Q: What kind of surface does this binder cover? The target is a glyoxalase family protein from Streptomyces lincolnensis, possibly a single domain of it, and the binder is a 63-residue minibinder with two helices joined by a loop.
Target sequence: MTIRRVVPNIQVASEEGVARSRDFYGLLGFEEVMSMGWVTTLASPANPTAQVSLFTEERTGSVVPDLSVEVEDVDTVYAQVVASGAEVVRELRDEEWGVRRFFVRDPNGRVVNVLTHRPR
Starting design: RSELEEYKEKLQEAVKWAIDQYLDLAFASEDDEPSEDEIKELKEEAKENAEEAMEKILERLNQ

A: It covers a broad face of strands and their neighbouring loops. Greasy side chains dominate part of it: target Val33, Met34, Met36, Trp38, Val39 and Trp97. Around them lie polar Asn9, Gln51 and Ser68, basic Arg5, Arg90, Arg93 and Arg101, and acidic Glu31. The binder's first helix crosses the middle, the loop runs past the arginines, and the second helix lies along Val33 to Met36. A structure prediction model scored each interface, so every pose and every effect on binding here is computed, not measured.

Q: Take a first mutant of this parent: Ala18Leu, Phe27Met and Ala53Phe. How does it fare?

A: It ranks level with the parent, which stays. In the first helix, Ala18 touches target Met34 and Thr41; Leu18 meets Val33 and Gln51 instead. In the loop, Met27 still rests on target Trp97, but the backbone hydrogen bond to Arg101 goes. Phe53, in the second helix, keeps Val33 and adds Ala43 and Pro45. Gains and losses may simply offset each other.

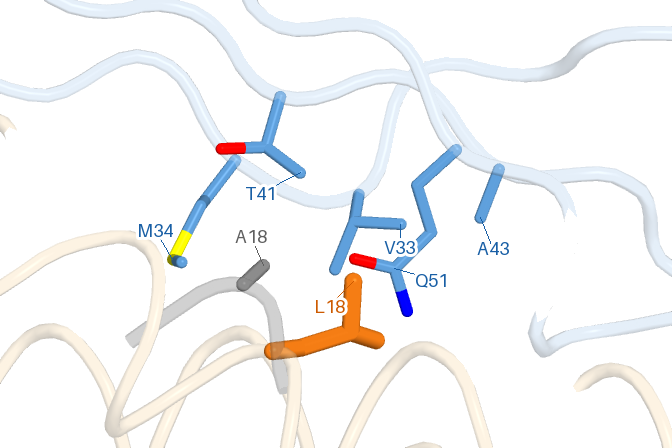
Close-up of Ala18Leu near target Val33, Met34, Thr41, Ala43 and Gln51, with the old side chain gray, the new one orange and the target blue. Here and below, any dashes link polar atoms that lie close in one sampled model; only those that persist from model to model count as bonds in the text.

Q: And Ala18Met with Phe27Leu, on the same parent?

A: This one ranks lower, so the parent is kept. The mutations replace a small residue facing target Met34 and Thr41, and an aromatic one resting on Trp97. The model gives no reliable pose for the mutant, so its contacts cannot explain the drop.

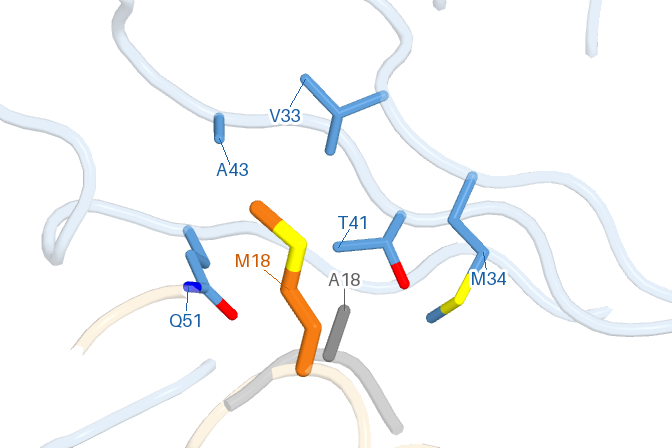
Close-up of Ala18Met near target Val33, Met34, Thr41, Ala43 and Gln51.

Q: What happens with Ala14Gly and Leu23Pro, both in the first helix?

A: The mutant ranks far lower and is dropped. In the parent, Ala14 touches target Pro48 and its backbone hydrogen-bonds to Gln51, while Leu23 lies against Trp97. The new pose is uncertain. A likely reason is that glycine loosens a helix and proline fits poorly inside one, though the two effects are not separated.

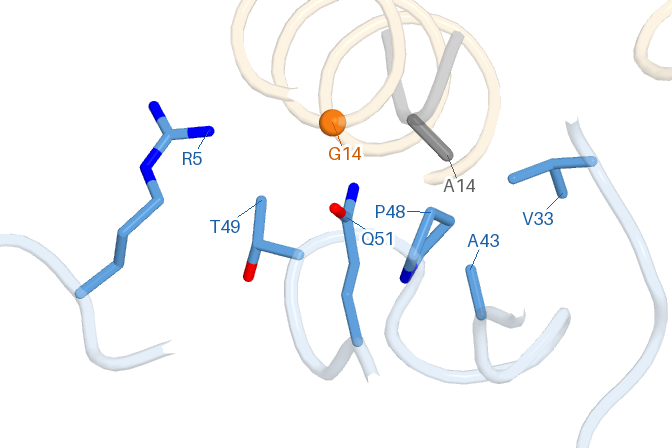
Close-up of Ala14Gly near target Arg5, Val33, Ala43, Pro48, Thr49 and Gln51.

Q: How about Phe27Lys, Asn49Trp and Ala50Phe?

A: It ranks lower, and the parent stands. Phe27 rests on target Trp97. In the second helix, the Asn49 side chain hydrogen-bonds to the backbone of Ser35, and Ala50 only just reaches Val33. No trustworthy pose shows what replaces these contacts; two bulky aromatics side by side may be too large for the space.

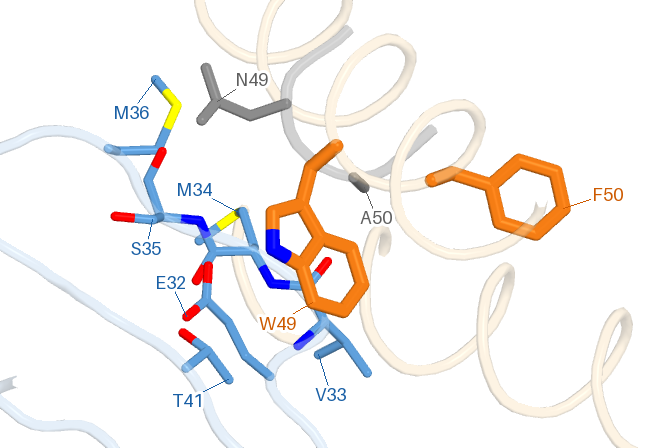
Asn49Trp and Ala50Phe laid onto the earlier design's pose, near target Glu32, Val33, Met34, Ser35, Met36 and Thr41.

Q: Phe27Asp together with Arg60Asn?

A: Lower again, with nothing carried forward. Phe27 gives an aromatic contact with target Trp97, and Arg60, late in the second helix, forms a salt bridge with Glu31. Asp is not greasy and Asn carries no charge, so either loss could matter. The mutant's own pose is unclear.

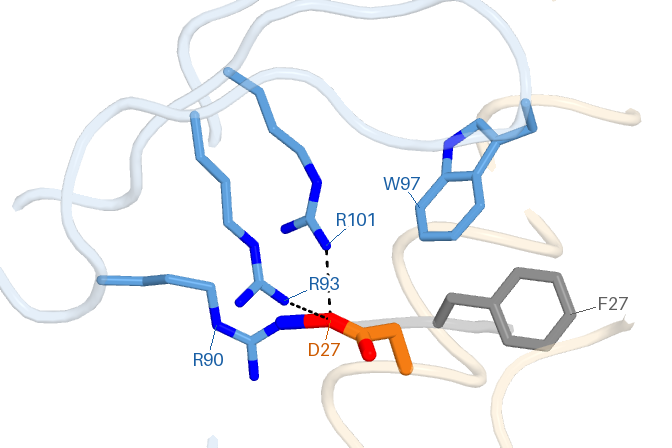
Close-up of Phe27Asp near target Arg90, Arg93, Trp97 and Arg101.

Q: What do Lys10Asn and Ala53Ser do?

A: This mutant ranks far higher and becomes the parent, with both mutations carried forward. Lys10, in the first helix, lies over target Pro45, Ala46 and Pro48. Asn10 keeps the two prolines and its side chain hydrogen-bonds to the backbone of Pro45, which may suit this loop better than a long charged chain. Ser53 still touches Val33, as Ala53 does. The gain cannot be split between the two.

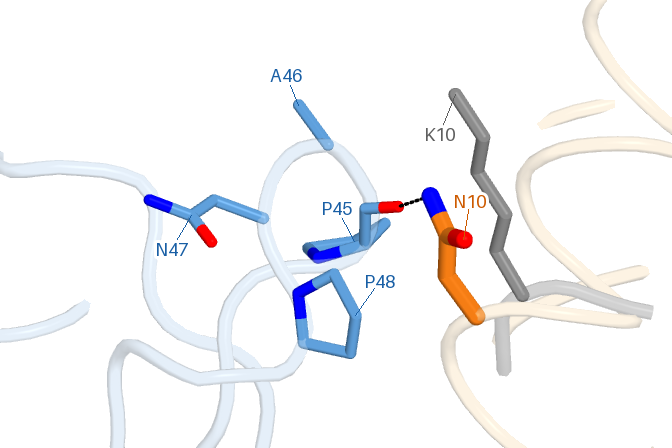
Close-up of Lys10Asn near target Pro45, Ala46, Asn47 and Pro48.

Q: On that new parent, what about Tyr7Arg and Gln21Asn?

A: It ranks higher, so both mutations join the parent. At the start of the first helix, Arg7 keeps target Pro45 but gives up Ala46. Further along, Gln21 hydrogen-bonds to Ser68, whereas Asn21 reaches target Asn9, Ser53 and Ser68. A shorter amide may fit this polar patch better, though Arg7 could share the credit.

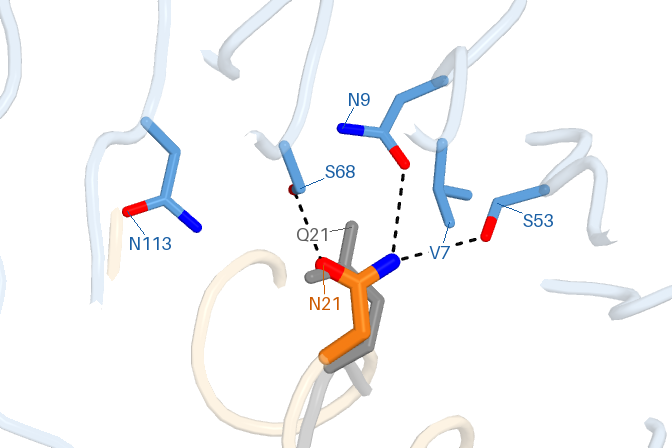
Close-up of Gln21Asn near target Val7, Asn9, Ser53, Ser68 and Asn113.

Q: Ala14Gln and Asp24Tyr?

A: The mutant ranks far lower, and the parent is unchanged. Gln14 actually adds hydrogen bonds around target Ser44 to Gln51. Asp24, in the first helix, has a salt bridge with Arg101 and hydrogen bonds to Trp97 and Asn113; Tyr24 lies on Trp97, Val99 and Leu115 and hydrogen-bonds to His117. Losing every contact with Arg101 is a plausible cause, but the mutations came together.

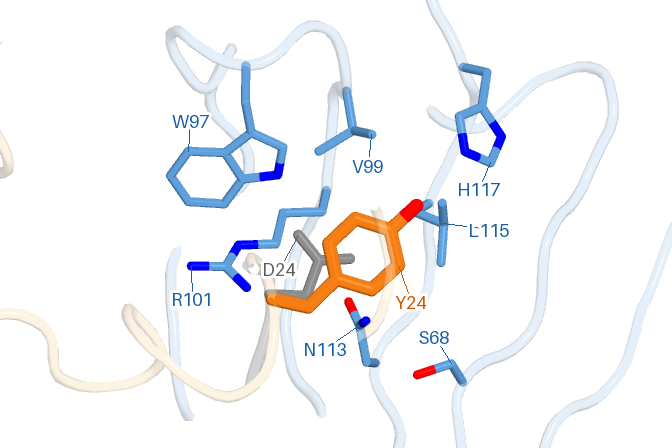
Close-up of Asp24Tyr near target Ser68, Trp97, Val99, Arg101, Asn113, Leu115 and His117.

Q: Ala18Val with Asn21Met?

A: It ranks lower and is set aside. Val18 keeps target Met34 and Thr41 and adds Val33. Met21 trades the hydrogen bonds to Asn9, Ser53 and Ser68 for contacts with Arg5, Val7, Ser68 and Leu115. A greasy side chain probably leaves those polar target groups without a partner.

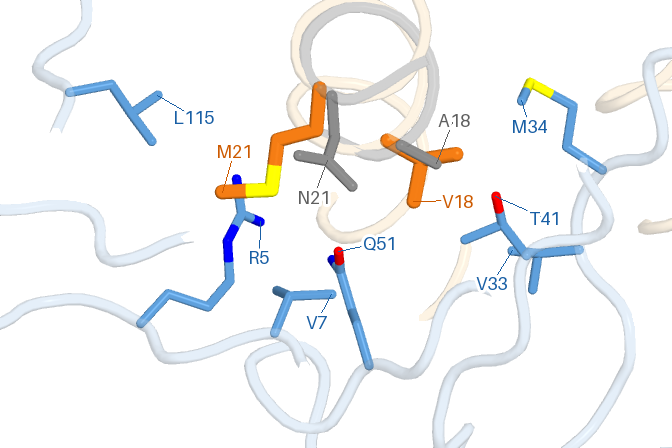
Close-up of Asn21Met and Ala18Val near target Arg5, Val7, Val33, Met34, Thr41, Gln51 and Leu115.

Q: Ala28Gln, Glu30His and Ser53Ile?

A: Lower than the parent, which remains. Yet contacts increase. In the loop, Gln28 keeps target Phe103, hydrogen-bonds to Ser62 and touches Val63 and Val64, while His30 just grazes Arg90 and Arg93. In the second helix, Ile53 adds Met34 to Val33. The contacts do not explain the lower rank.

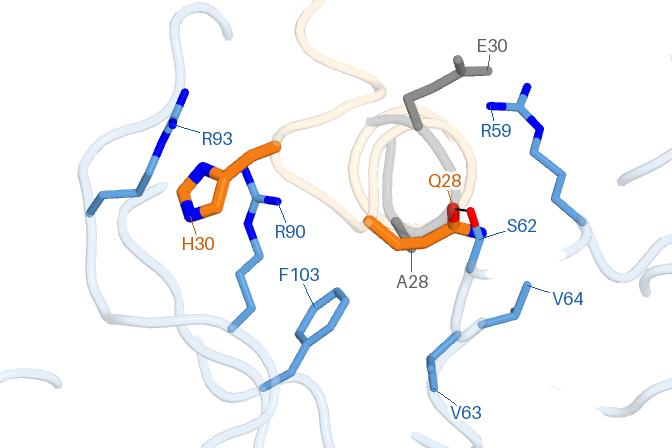
Close-up of Ala28Gln and Glu30His near target Arg59, Ser62, Val63, Val64, Arg90, Arg93 and Phe103.

Q: Asp20Glu, Leu25Gln and Glu30Asp?

A: This mutant ranks lower, so none of the three is kept. Glu20 holds on to target Val99 and the hydrogen bond to His117, and Asp30 gains a salt bridge with Arg90. Near the end of the first helix, Leu25 sits against Asn9, Val39 and Pro65; Gln25 moves to Trp38 and Val64 and hydrogen-bonds to target Ser53. A polar side chain may suit this largely greasy spot less well.

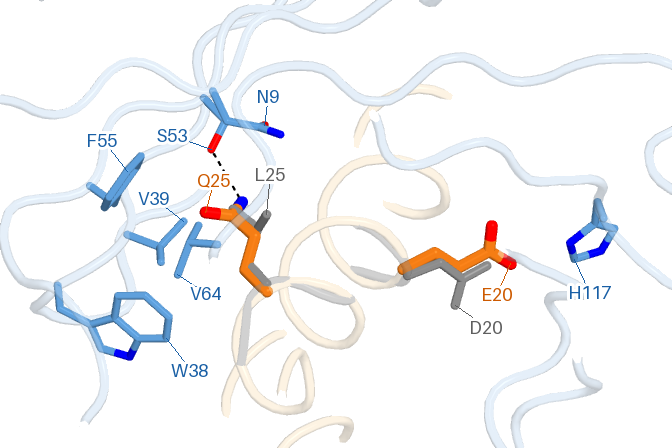
Close-up of Leu25Gln and Asp20Glu near target Asn9, Trp38, Val39, Ser53, Phe55, Val64 and His117.

Q: Asp24Ser, Ala26Lys and Asn49Ser?

A: It ranks higher, and all three mutations enter the parent. Ser24 loses the salt bridge but keeps side-chain and backbone hydrogen bonds to target Arg101. Lys26 lies against Trp38, though the backbone hydrogen bond to Arg59 disappears. Ser49 retains its side chain's hydrogen bond to the Ser35 backbone. Perhaps small polar groups are enough at 24 and 49, but no single mutation can claim the gain.

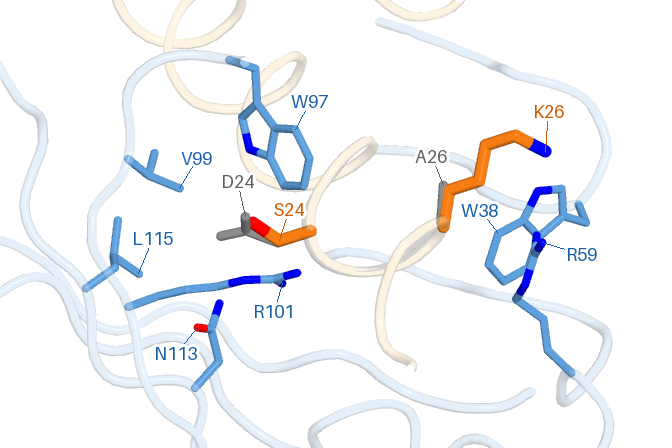
Close-up of Asp24Ser and Ala26Lys near target Trp38, Arg59, Trp97, Val99, Arg101, Asn113 and Leu115.

Q: From there, Glu13Asp and Ser24Pro?

A: The mutant ranks far lower; the parent holds. Asp13 keeps the salt bridge with target Arg5 and the contact with Pro48. Pro24 touches Trp97 and Arg101 and keeps the backbone hydrogen bond to Arg101, but loses the side-chain one. Proline's poor fit within a helix is the likelier culprit, though this is not isolated.

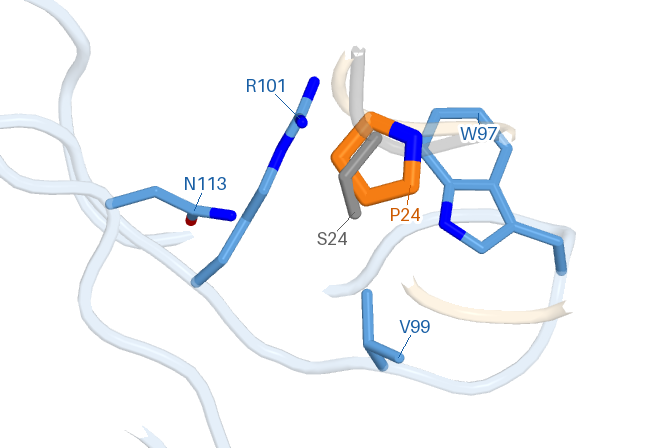
Close-up of Ser24Pro near target Trp97, Val99, Arg101 and Asn113.

Q: Arg7Asn and Ile57Leu?

A: It ranks lower, leaving the parent as it is. Asn7 still touches target Pro45, and Leu57, in the second helix, still touches Glu31. Binder Ser53 even gains a hydrogen bond to Glu32. Nothing in the contacts accounts for the result.

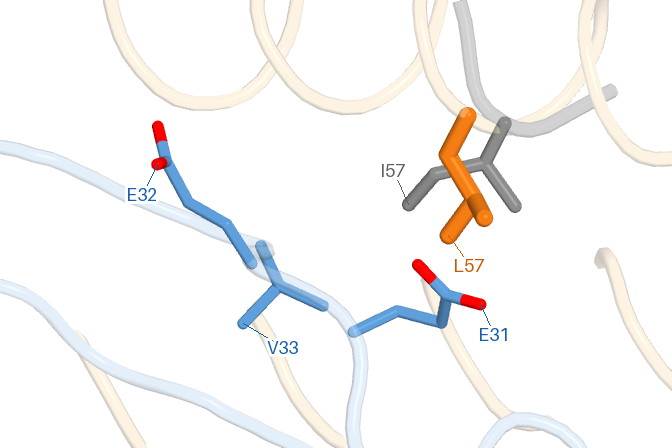
Close-up of Ile57Leu near target Glu31, Glu32 and Val33.

Q: Ser24Arg and Ser49Asn?

A: Far lower, and neither is adopted. Asn49 keeps the hydrogen bond to the Ser35 backbone and touches target Ser35 and Met36. Arg24 loses both hydrogen bonds to Arg101, turning to Ser68 and Asn113 instead. Like charges repel, so an arginine near target Arg101 is a reasonable suspect.

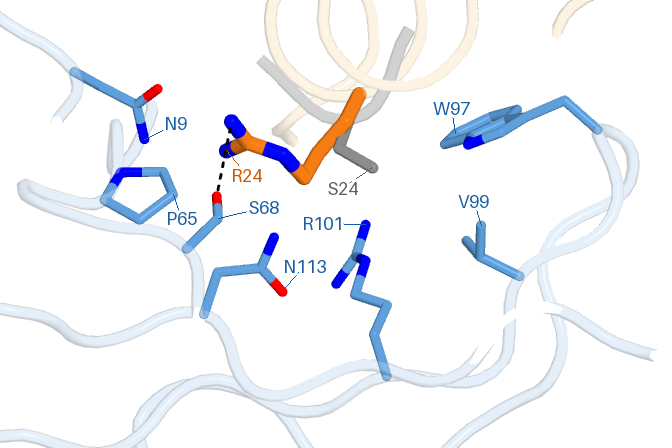
Close-up of Ser24Arg near target Asn9, Pro65, Ser68, Trp97, Val99, Arg101 and Asn113.

Q: Glu13Tyr and Arg60Glu?

A: This pair ranks lower, and the parent is retained. In the first helix, Glu13 forms a salt bridge with target Arg5 and touches Pro48; Tyr13 touches both and hydrogen-bonds to Arg5. Glu60 replaces a salt bridge with Glu31 by two like charges, a probable cost.

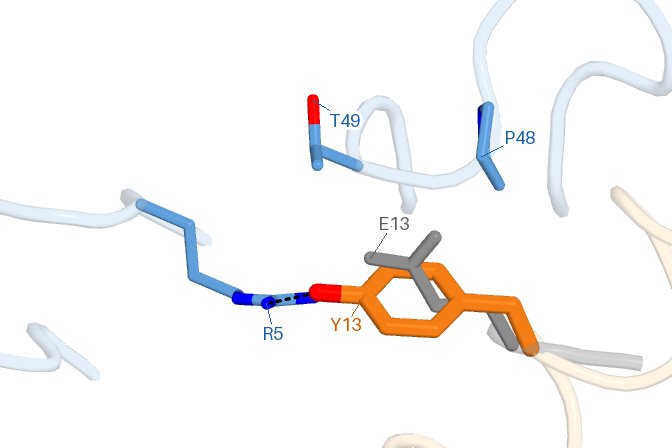
Close-up of Glu13Tyr near target Arg5, Pro48 and Thr49, in the mutant with Arg60Glu.

Q: Glu13Tyr again, now with Glu30Trp?

A: It too ranks lower than the parent, which does not change. Tyr13 makes the same contacts as before, and Trp30 only skims target Arg90, which Glu30 touches more firmly. Both mutations remove a negative charge near an arginine, which may be unfavourable.

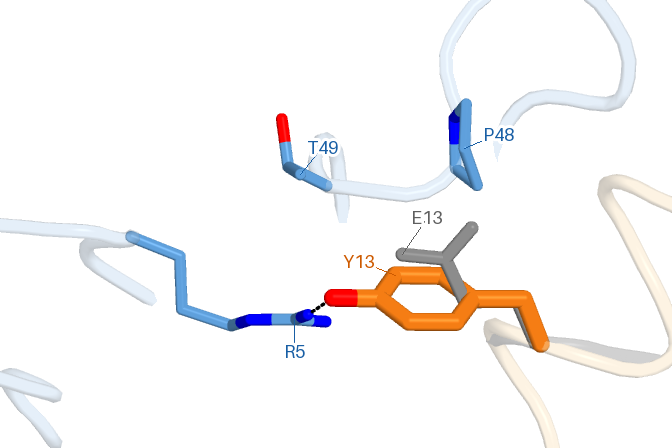
Close-up of Glu13Tyr near target Arg5, Pro48 and Thr49, in the mutant with Glu30Trp.

Q: Leu11Met and Glu30Asp?

A: The mutant ranks lower and is not kept. Met11, in the first helix, holds target Pro45 and adds Val33; Asp30 gains a salt bridge with Arg90. Elsewhere, Val15 loses Val33 and the Asp32 backbone loses its hydrogen bond to Arg93. These mixed changes do not settle the cause.

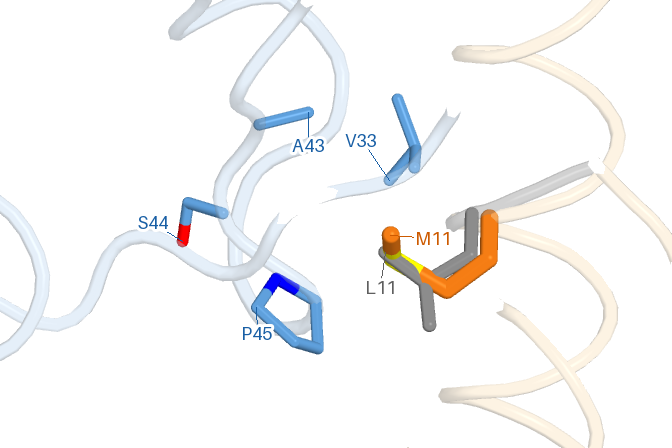
Close-up of Leu11Met near target Val33, Ala43, Ser44 and Pro45.

Q: Which design ends up on top?

A: The parent carrying Tyr7Arg, Lys10Asn, Gln21Asn, Asp24Ser, Ala26Lys, Asn49Ser and Ala53Ser. It ranks far higher than the starting design, with a confidently predicted interface.
Final design: RSELEERKENLQEAVKWAIDNYLSLKFASEDDEPSEDEIKELKEEAKESAEESMEKILERLNQ

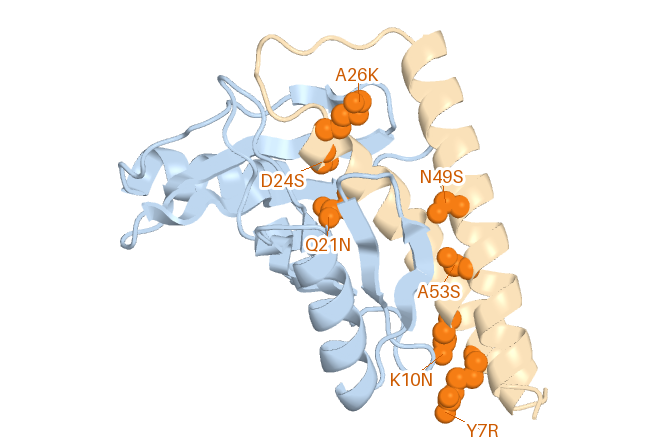
The whole final complex, target pale blue and binder pale orange, with the side chains that differ from the start as orange spheres.

Q: So what does this target want from a binder?

A: The mutations were always tested in groups, so these are leanings in the predictions, not proofs. Along the first helix, they favor Asn10 beside target Pro45, Asn21 among Asn9, Ser53 and Ser68, and a small polar Ser24 at Arg101. Tyr, Pro and Arg at 24 all appear in mutants that rank far lower. Leu25 suits the patch around Val39 and Pro65, and Ala18 is best left alone: Leu only draws level, while Met and Val accompany drops.

Charge should oppose charge: Glu13 faces target Arg5, and Arg60 faces Glu31. In the loop, Phe27 on Trp97 is worth keeping, since no replacement ranks higher, and Glu30 near Arg90 is safer unchanged, even though Asp forms a salt bridge there. On the second helix, small polar Ser49 and Ser53 do well near Ser35 and Val33. Avoid proline inside the first helix, like charges facing each other, and the assumption that more contacts mean a higher rank.